Mutating a minibinder against a DUF4313 protein

The target was a DUF4313 domain-containing protein from Bacillota.

Target sequence: MIKVYTEVLGFNNLMYRYMSLPNSLSLADLAYYTLASYLSEEYADFVIESNGIPFACPNCEDEQFNKLPCASSIQPDFKEGDTFKMVYDLEEPFEIEIQVEKVDDIEEESSVINGRGFAIWDGFKEFQDYYYQSMELFKEYVKANDMNLSDFPVDEDLDIIELNKVLEDNFEELKDVYEGE

Starting binder sequence: LKKLETNEELKEKIEEIIEEFYEKLEKLEEEASEKFYEKNKDKIDKLVEEVKEYEEFLKNPNATKAEIFFTKHRAKRTLRKLGAKLRQSEKAN

Folding the sequences together gives this model.
Amino acid sequence: MIKVYTEVLGFNNLMYRYMSLPNSLSLADLAYYTLASYLSEEYADFVIESNGIPFACPNCEDEQFNKLPCASSIQPDFKEGDTFKMVYDLEEPFEIEIQVEKVDDIEEESSVINGRGFAIWDGFKEFQDYYYQSMELFKEYVKANDMNLSDFPVDEDLDIIELNKVLEDNFEELKDVYEGE
Amino acid sequence: LKKLETNEELKEKIEEIIEEFYEKLEKLEEEASEKFYEKNKDKIDKLVEEVKEYEEFLKNPNATKAEIFFTKHRAKRTLRKLGAKLRQSEKAN
């Protein structure tokens, strides 16, 4: 297993996961587990950087990035201290950092050990930026757009038990969308 | 504060997404091998059902801005899934 810490940048450390994942992942698989742990639903293009080299998601549509090497073509030899940076949704980018904290040869089920923040708000990053900057600014932005607070999961707390019930299924769905079987 | 698109602008984007979906679907049906299409038929059919739900949603004159906005994002998601299938079929050929 590898123990990875991941954080969505710009959210004041309020959106992170600490996970135990297989040591045998492709770089794309690492991205899928990361997005699955944040309950991502948009299936947007991503770029993930390893050792300063950018890799595109499988079947990337973005013409600036679809000529990059594919993230599924590389299987990193994970070491403690390794870092990866992912930009997810190239139109409304979430910047996500992933850090390998521990590596061992134990085989277990993938799991989220702890974390903070219910989910990333796919396609609504600007609302989520305000939400984590200031509740007052968020309320003003919601009102200015003729919406209600009840339209957003502002009262949802992360439930690690429930997240772990869906983690693998969410990973498998992401993998199928990006790669096919 | 930044302004979001109007309800009409959002509905237009949903319509554009639906149109692009059917264009990609037609291309997939014409170009994919019979083996690829048969293997992926259930997933493709599910995406078509989703688009039909979005078409039905657009007939609702009383949809709130939030409902229209979230439907646009769901429609983008559906289109991306089909786009991925089309690109996968091109590699298989």

Every structure and binding outcome here is a prediction from a modeled interface, not a measurement.

The first candidate carried Ala66Asn, in the binder's third helix, and was predicted to impair binding greatly. Ala66 had rested against the target's Met147 and Asp151, whereas the mutant could not be placed on the target with confidence. A larger, polar side chain may fit poorly where a methyl group meets methionine. The starting sequence remained the best design so far.

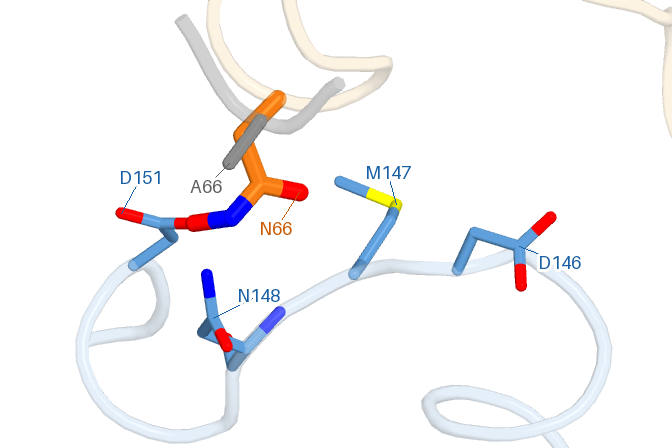
Ala66Asn, with the old side chain in gray, the new one in orange, and target residues Asp146, Met147, Asn148 and Asp151 in blue. Only one of the repeated predictions is pictured each time, with dashes for its possible hydrogen bonds; a bond that most other predictions lack is treated as absent in the text.

Gly83Lys, farther along that helix, was predicted to leave binding about the same. Glycine had only grazed the target's Glu61. Lysine formed a salt bridge with it, and the binder's Gln88 gained contact with target Glu181. The charge pair may have repaid little more than the cost of displacing water and ordering a flexible side chain. Glycine was retained.

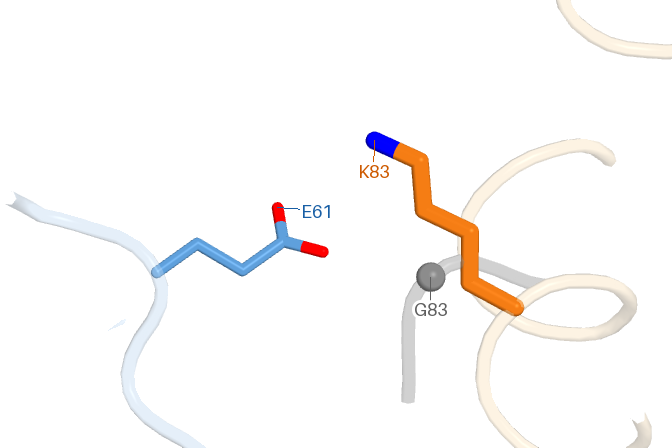
Gly83Lys beside the target's Glu61.

Phe69Trp, also in the third helix, was predicted to impair binding. Phenylalanine had nestled among the target's Phe124, Phe127 and Met147, and tryptophan kept only the two aromatic partners. The binder's Lys65 gained contact with target Asn145, but its Leu1 lost target Tyr130 and Glu140. The bulkier ring probably disturbed the fit across this largely hydrophobic patch, and it was not kept.

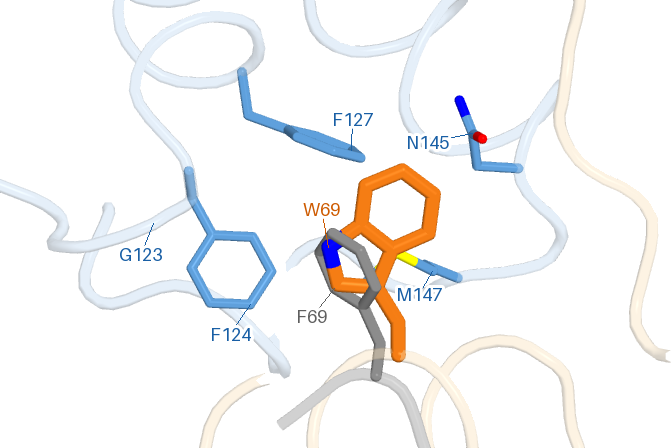
Phe69Trp among target residues including Phe124, Phe127 and Met147.

Arg80Val, in the same helix, was predicted to improve binding greatly. Arginine had lain against the target's Tyr43 and Ala44, with a hydrogen bond to the backbone of its Glu42 and a salt bridge to its Asp89. Valine touched only Tyr43, but new hydrogen bonds linked binder Lys2 to target Tyr141 and binder Gln88 to the backbone of target Asp176. A compact nonpolar group may cover the tyrosine without the cost of partly burying a charge, while letting the binder settle better elsewhere. This candidate became the best design so far.

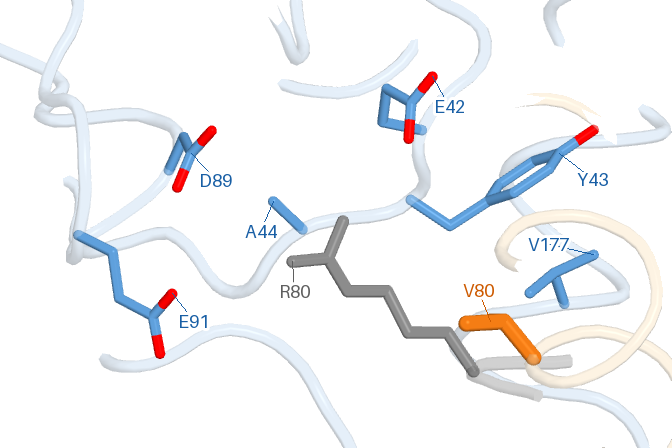
Arg80Val with target residues including Glu42, Tyr43, Ala44 and Asp89.

On that background, Lys13Glu in the binder's first helix was predicted to impair binding severely. Neither side chain had a lasting contact with the target, so contacts did not explain the result. Long-range repulsion from this acidic target was one possible cause. The mutation was dropped.

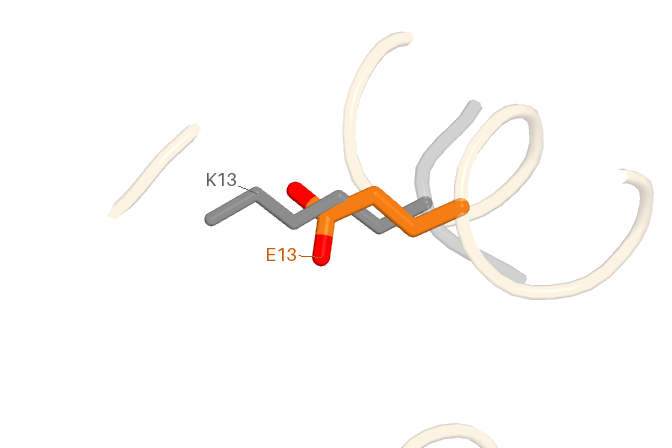
Lys13Glu, with no target residue near enough to be drawn.

Lys39Arg, in the binder's second helix, made no appreciable difference to predicted binding and was not adopted. Neither residue engaged the target steadily, and exchanging one positive side chain for another presumably altered little.

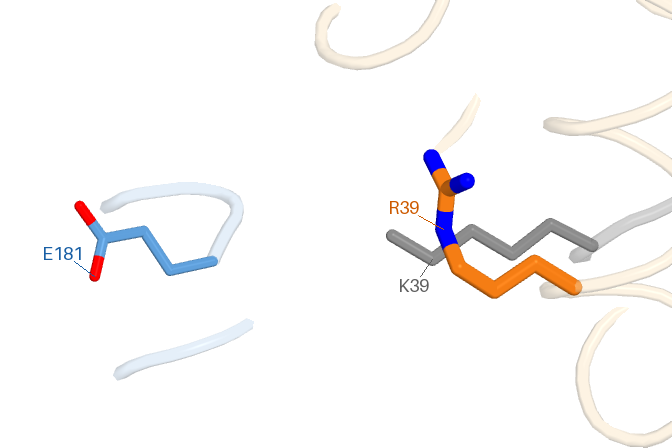
Lys39Arg and the target's Glu181.

The next candidate combined Lys65Val, Lys81Phe and Gln88Arg in the third helix and was predicted to impair binding greatly. Lys65 had only brushed the target, but Lys81 had lain against target Tyr43 and paired with target Glu173, while Gln88 had hydrogen-bonded to the backbone of target Asp176. No reliable complex emerged, and the candidate was discarded. Phenylalanine cannot supply lysine's salt bridge, which may have mattered, although the three effects could not be separated.

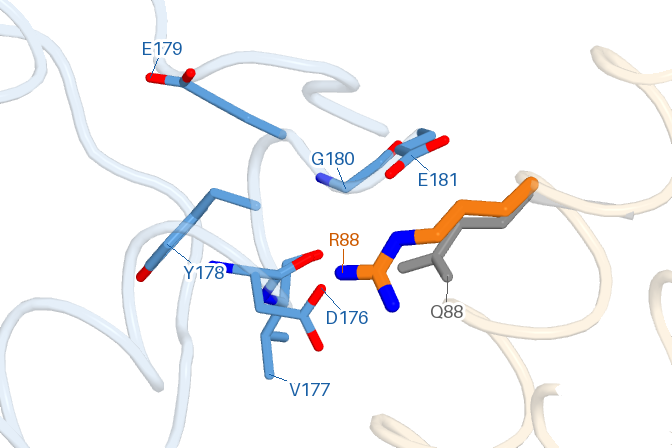
Gln88Arg laid onto the earlier design's pose, beside target residues Asp176 through Glu181.

Leu4Tyr in the binder's N-terminal loop, together with Arg77Tyr and Gln88Ser in its third helix, was predicted to impair binding sharply. Leu4 had fitted against the target's Phe127, Asn145 and Met147, Arg77 had formed a salt bridge with target Glu41, and Gln88 had reached the target's C-terminal end. The mutant's placement was uncertain. Crowding at position 4, lost charge at 77 and shorter reach at 88 were all plausible causes, and none of the mutations was kept.

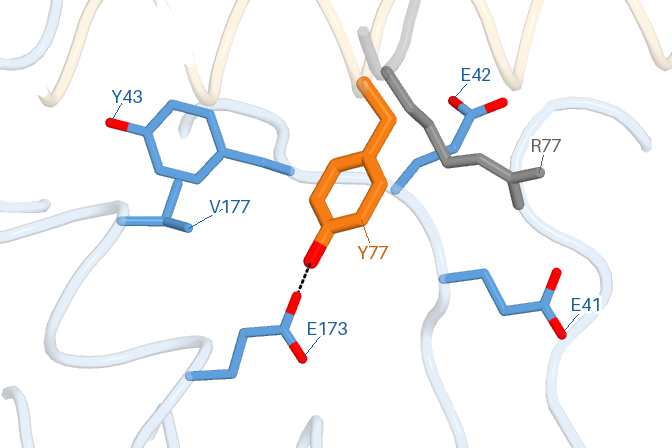
Arg77Tyr with target residues including Glu41, Glu42 and Tyr43.

Ala32Met and Asn93Gln in the binder's loops, together with His73Met in its third helix, were predicted to improve binding. Positions 32 and 93 had no persistent target contact before or after. His73 had touched the target's Gly123 and hydrogen-bonded to its backbone. Methionine gave up that bond but lay against both Gly123 and the neighboring Phe124. A flexible nonpolar chain suits an aromatic ring and may have contributed, though it was not tested alone. All three mutations joined Val80 in the best design so far.

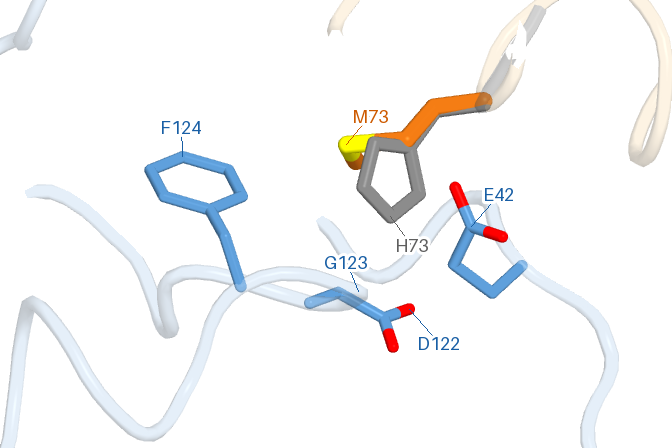
His73Met beside the target's Glu42, Asp122, Gly123 and Phe124.

A candidate with Leu1Met at the N-terminus and Phe70Asn and Val80Arg in the third helix was predicted to impair binding greatly. Met1 preserved leucine's contacts with the target's Tyr130, Glu140 and Tyr141. Asn70, however, lost phenylalanine's contact with target Phe124, and the binder's Met73 also left that ring. Arg80 added polar contacts, including a salt bridge to target Asp45. Uncovering the ring and restoring the long charged residue could both have been costly. The candidate was set aside.

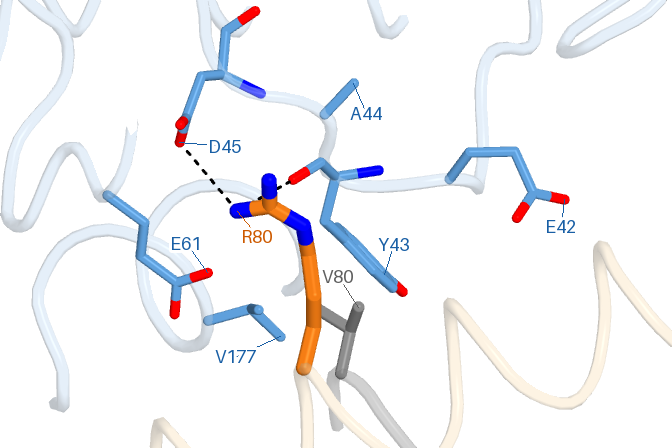
Val80Arg with target residues including Tyr43, Ala44 and Asp45.

Combining Leu1Asn with the third-helix mutations Ala84Val and Arg87Tyr was predicted to impair binding severely. Leu1 had lain against the target's Tyr130 and Tyr141, and Ala84 against its Val177. Arg87 had touched target Asn59 and hydrogen-bonded to the target backbone at Val177 and Tyr178. Without a dependable model of the new complex, lost hydrophobic contact, crowding and broken hydrogen bonds all remained possibilities. The best design so far was unchanged.

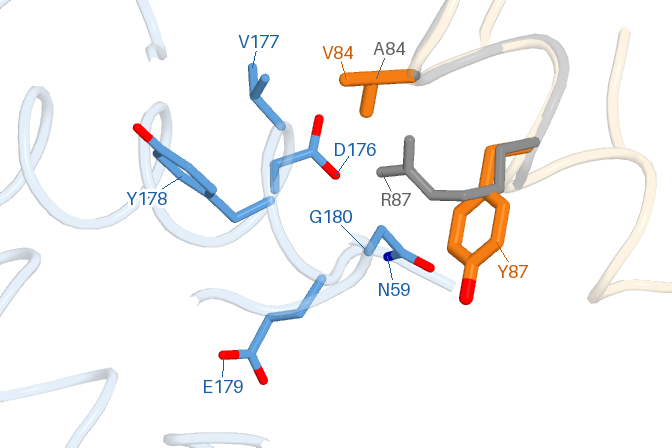
Arg87Tyr and Ala84Val laid onto the earlier design's pose, with target residues including Asn59, Val177 and Tyr178.

Ser33Thr in a binder loop, accompanied by the reversions Met73His and Val80Arg, was predicted to impair binding greatly. Neither residue at position 33 held a steady target contact. Histidine kept target Gly123 but lost Phe124. Arg80 formed a salt bridge with target Glu42, while the binder's Arg77 lost its own bridge to that residue and its Arg87 lost a hydrogen bond to target Val177. The new contacts, including one between binder Lys76 and target Glu91, apparently did not offset the losses. No single mutation could be blamed, and none was carried forward.

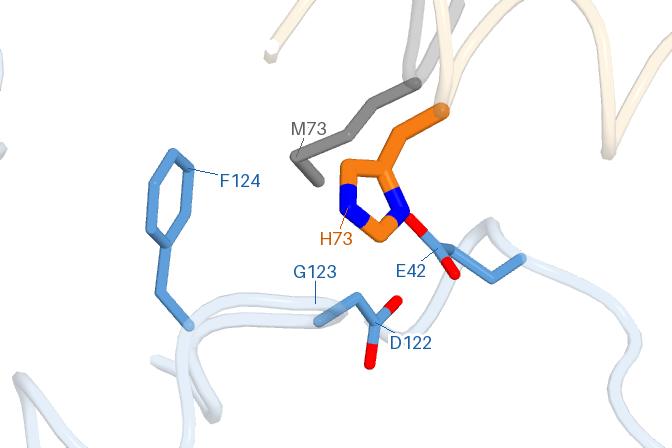
Met73His beside the target's Glu42, Asp122, Gly123 and Phe124.

For Lys2Asn in the N-terminal loop with Lys65Tyr and Arg77Asn in the third helix, the prediction was greatly impaired binding. Lys2 had made a backbone hydrogen bond to target Tyr141, Lys65 had been marginal, and Arg77 had paired with both Glu41 and Glu42 of the target. The candidate found no convincing bound arrangement and was dropped. Removing three positive charges, one of them beside two glutamates, probably reduced attraction to the acidic surface.

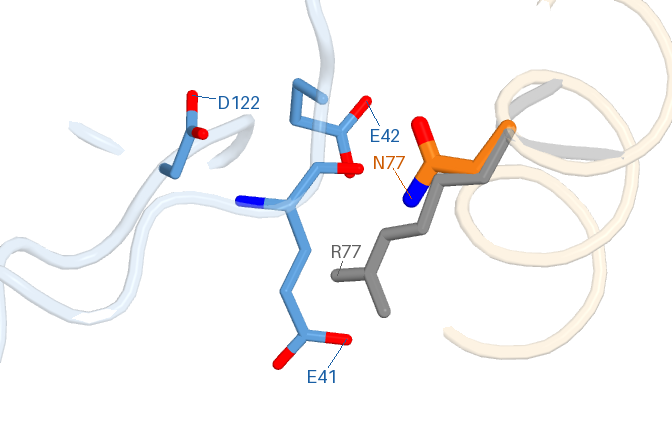
Arg77Asn laid onto the earlier design's pose, with the target's Glu41, Glu42 and Asp122.

Lys76His, in the third helix, was predicted to impair binding sharply. Both residues only skimmed the target's Glu42, so the contacts offered no explanation. Histidine is mostly uncharged at neutral pH and favors helices less than lysine does, and either property might have mattered. Lysine stayed.

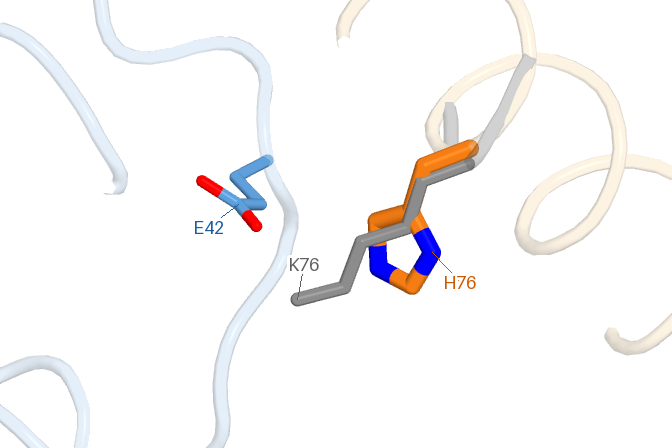
Lys76His near the target's Glu42.

The loop mutation Ser33Gly was predicted to impair binding greatly. Neither residue contacted the target consistently, and the loss of contact between binder Gln88 and target Glu181 hardly accounted for so large an effect. Glycine may have loosened a loop that helps position the helices. Serine was retained.

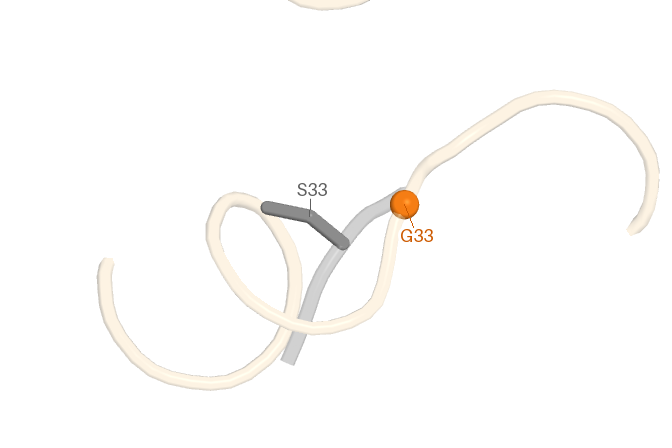
Ser33Gly, with no target residue close enough to show.

Lys13Glu, now made in the design containing Met73, was predicted to impair binding severely and was rejected. This first-helix position again lacked steady target contacts. The same result on two backgrounds suggested an indirect effect on overall charge or on the binder's fold.

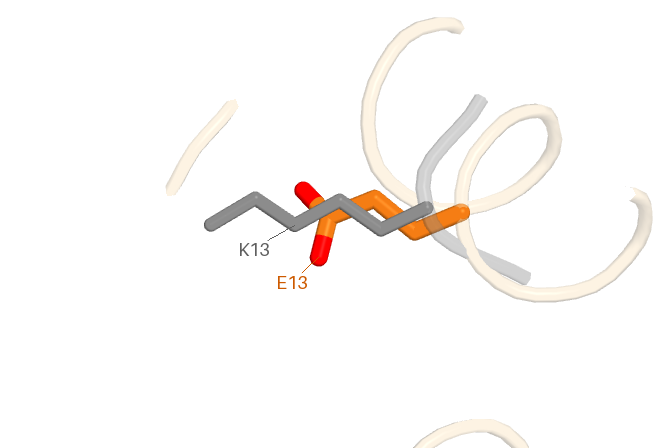
Lys13Glu, with no target residue within drawing distance.

Val80Arg on its own was predicted to impair binding greatly. Arginine maintained contact with target Tyr43 and added a hydrogen bond to its backbone. Despite some gains elsewhere, the binder's Ala66 and Phe69 both lost target Met147, and its Lys43 lost a salt bridge to target Asp176. Accommodating arginine seemed to unsettle distant parts of the interface, which could also have contributed in both combinations that restored it. Valine was kept.

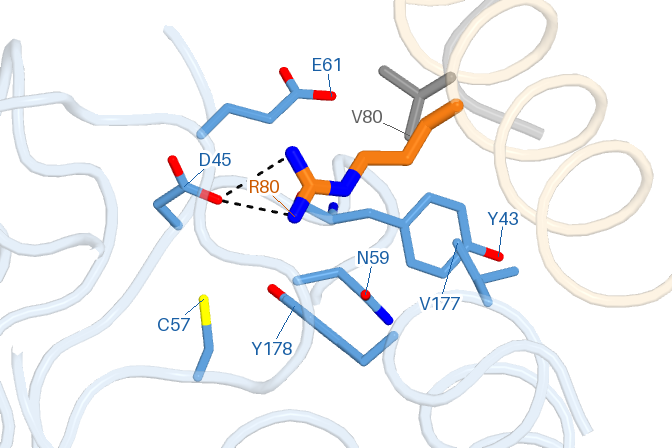
Val80Arg with target residues including Tyr43, Asp45 and Val177.

Together, Lys81Thr, Gln88Arg and Lys91Asn in the third helix were predicted to impair binding severely. The original residues had provided, respectively, a salt bridge to target Glu173, a hydrogen bond to the backbone of target Asp176 and a hydrogen bond to target Asn59. The mutant could not be positioned reliably. Shortening and neutralizing the lysines may have broken their links, and arginine may have fitted poorly at position 88, but these effects were not isolated.

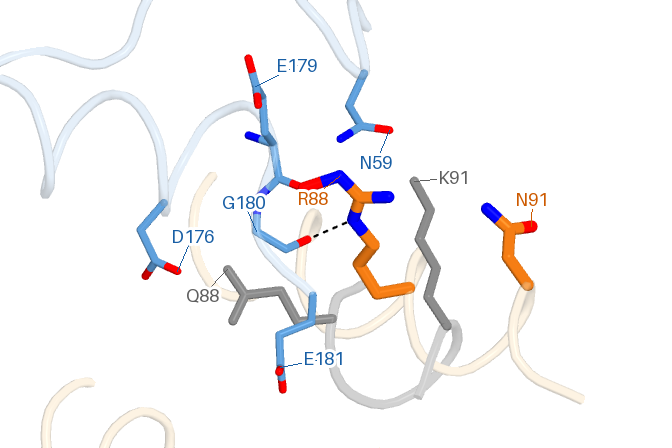
Gln88Arg and Lys91Asn with target residues including Asn59, Asp176 and Glu181.

The best design overall carried Ala32Met, His73Met, Arg80Val and Asn93Gln, which together were predicted to improve binding greatly over the start.

Final binder sequence: LKKLETNEELKEKIEEIIEEFYEKLEKLEEEMSEKFYEKNKDKIDKLVEEVKEYEEFLKNPNATKAEIFFTKMRAKRTLVKLGAKLRQSEKAQ

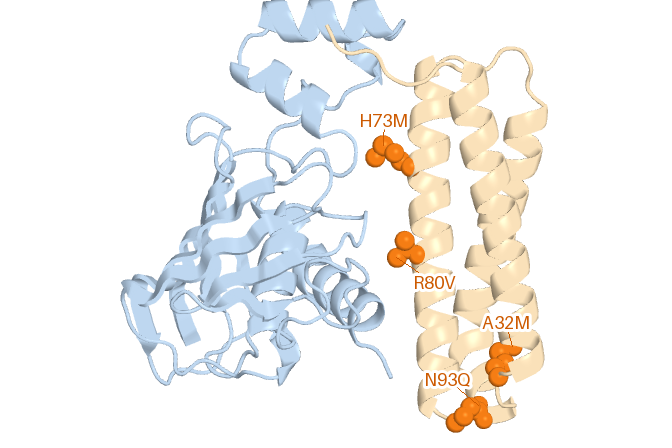
The final complex, with the target in pale blue, the binder in pale orange and the side chains that differ from the start as orange spheres.

The predictions favored a binder whose third helix and N-terminal loop covered the target's nonpolar surface with closely fitting side chains. Binder Phe69, Phe70 and Met73 surrounded target Phe124, with the small Ala66 against target Met147. Binder Leu1 covered target Tyr130 and Tyr141, and Leu4 met target Phe127. The clearest preference was for compact, nonpolar valine over arginine at position 80, against target Tyr43.

Around these contacts, the predictions favored long positive or polar side chains. Binder Arg77 paired with target Glu41 and Glu42, Lys81 with target Glu173, and Lys43 and Lys85 with target Asp176, while the binder's Arg87, Gln88 and Lys91 supplied hydrogen bonds. None of these was mutated alone, so their individual importance remained uncertain. Single mutations argued against asparagine at 66, tryptophan at 69 and arginine at 80 and, despite little or no target contact, against glutamate at 13, glycine at 33 and histidine at 76. An added salt bridge or hydrogen bond was not in itself enough to improve predicted binding.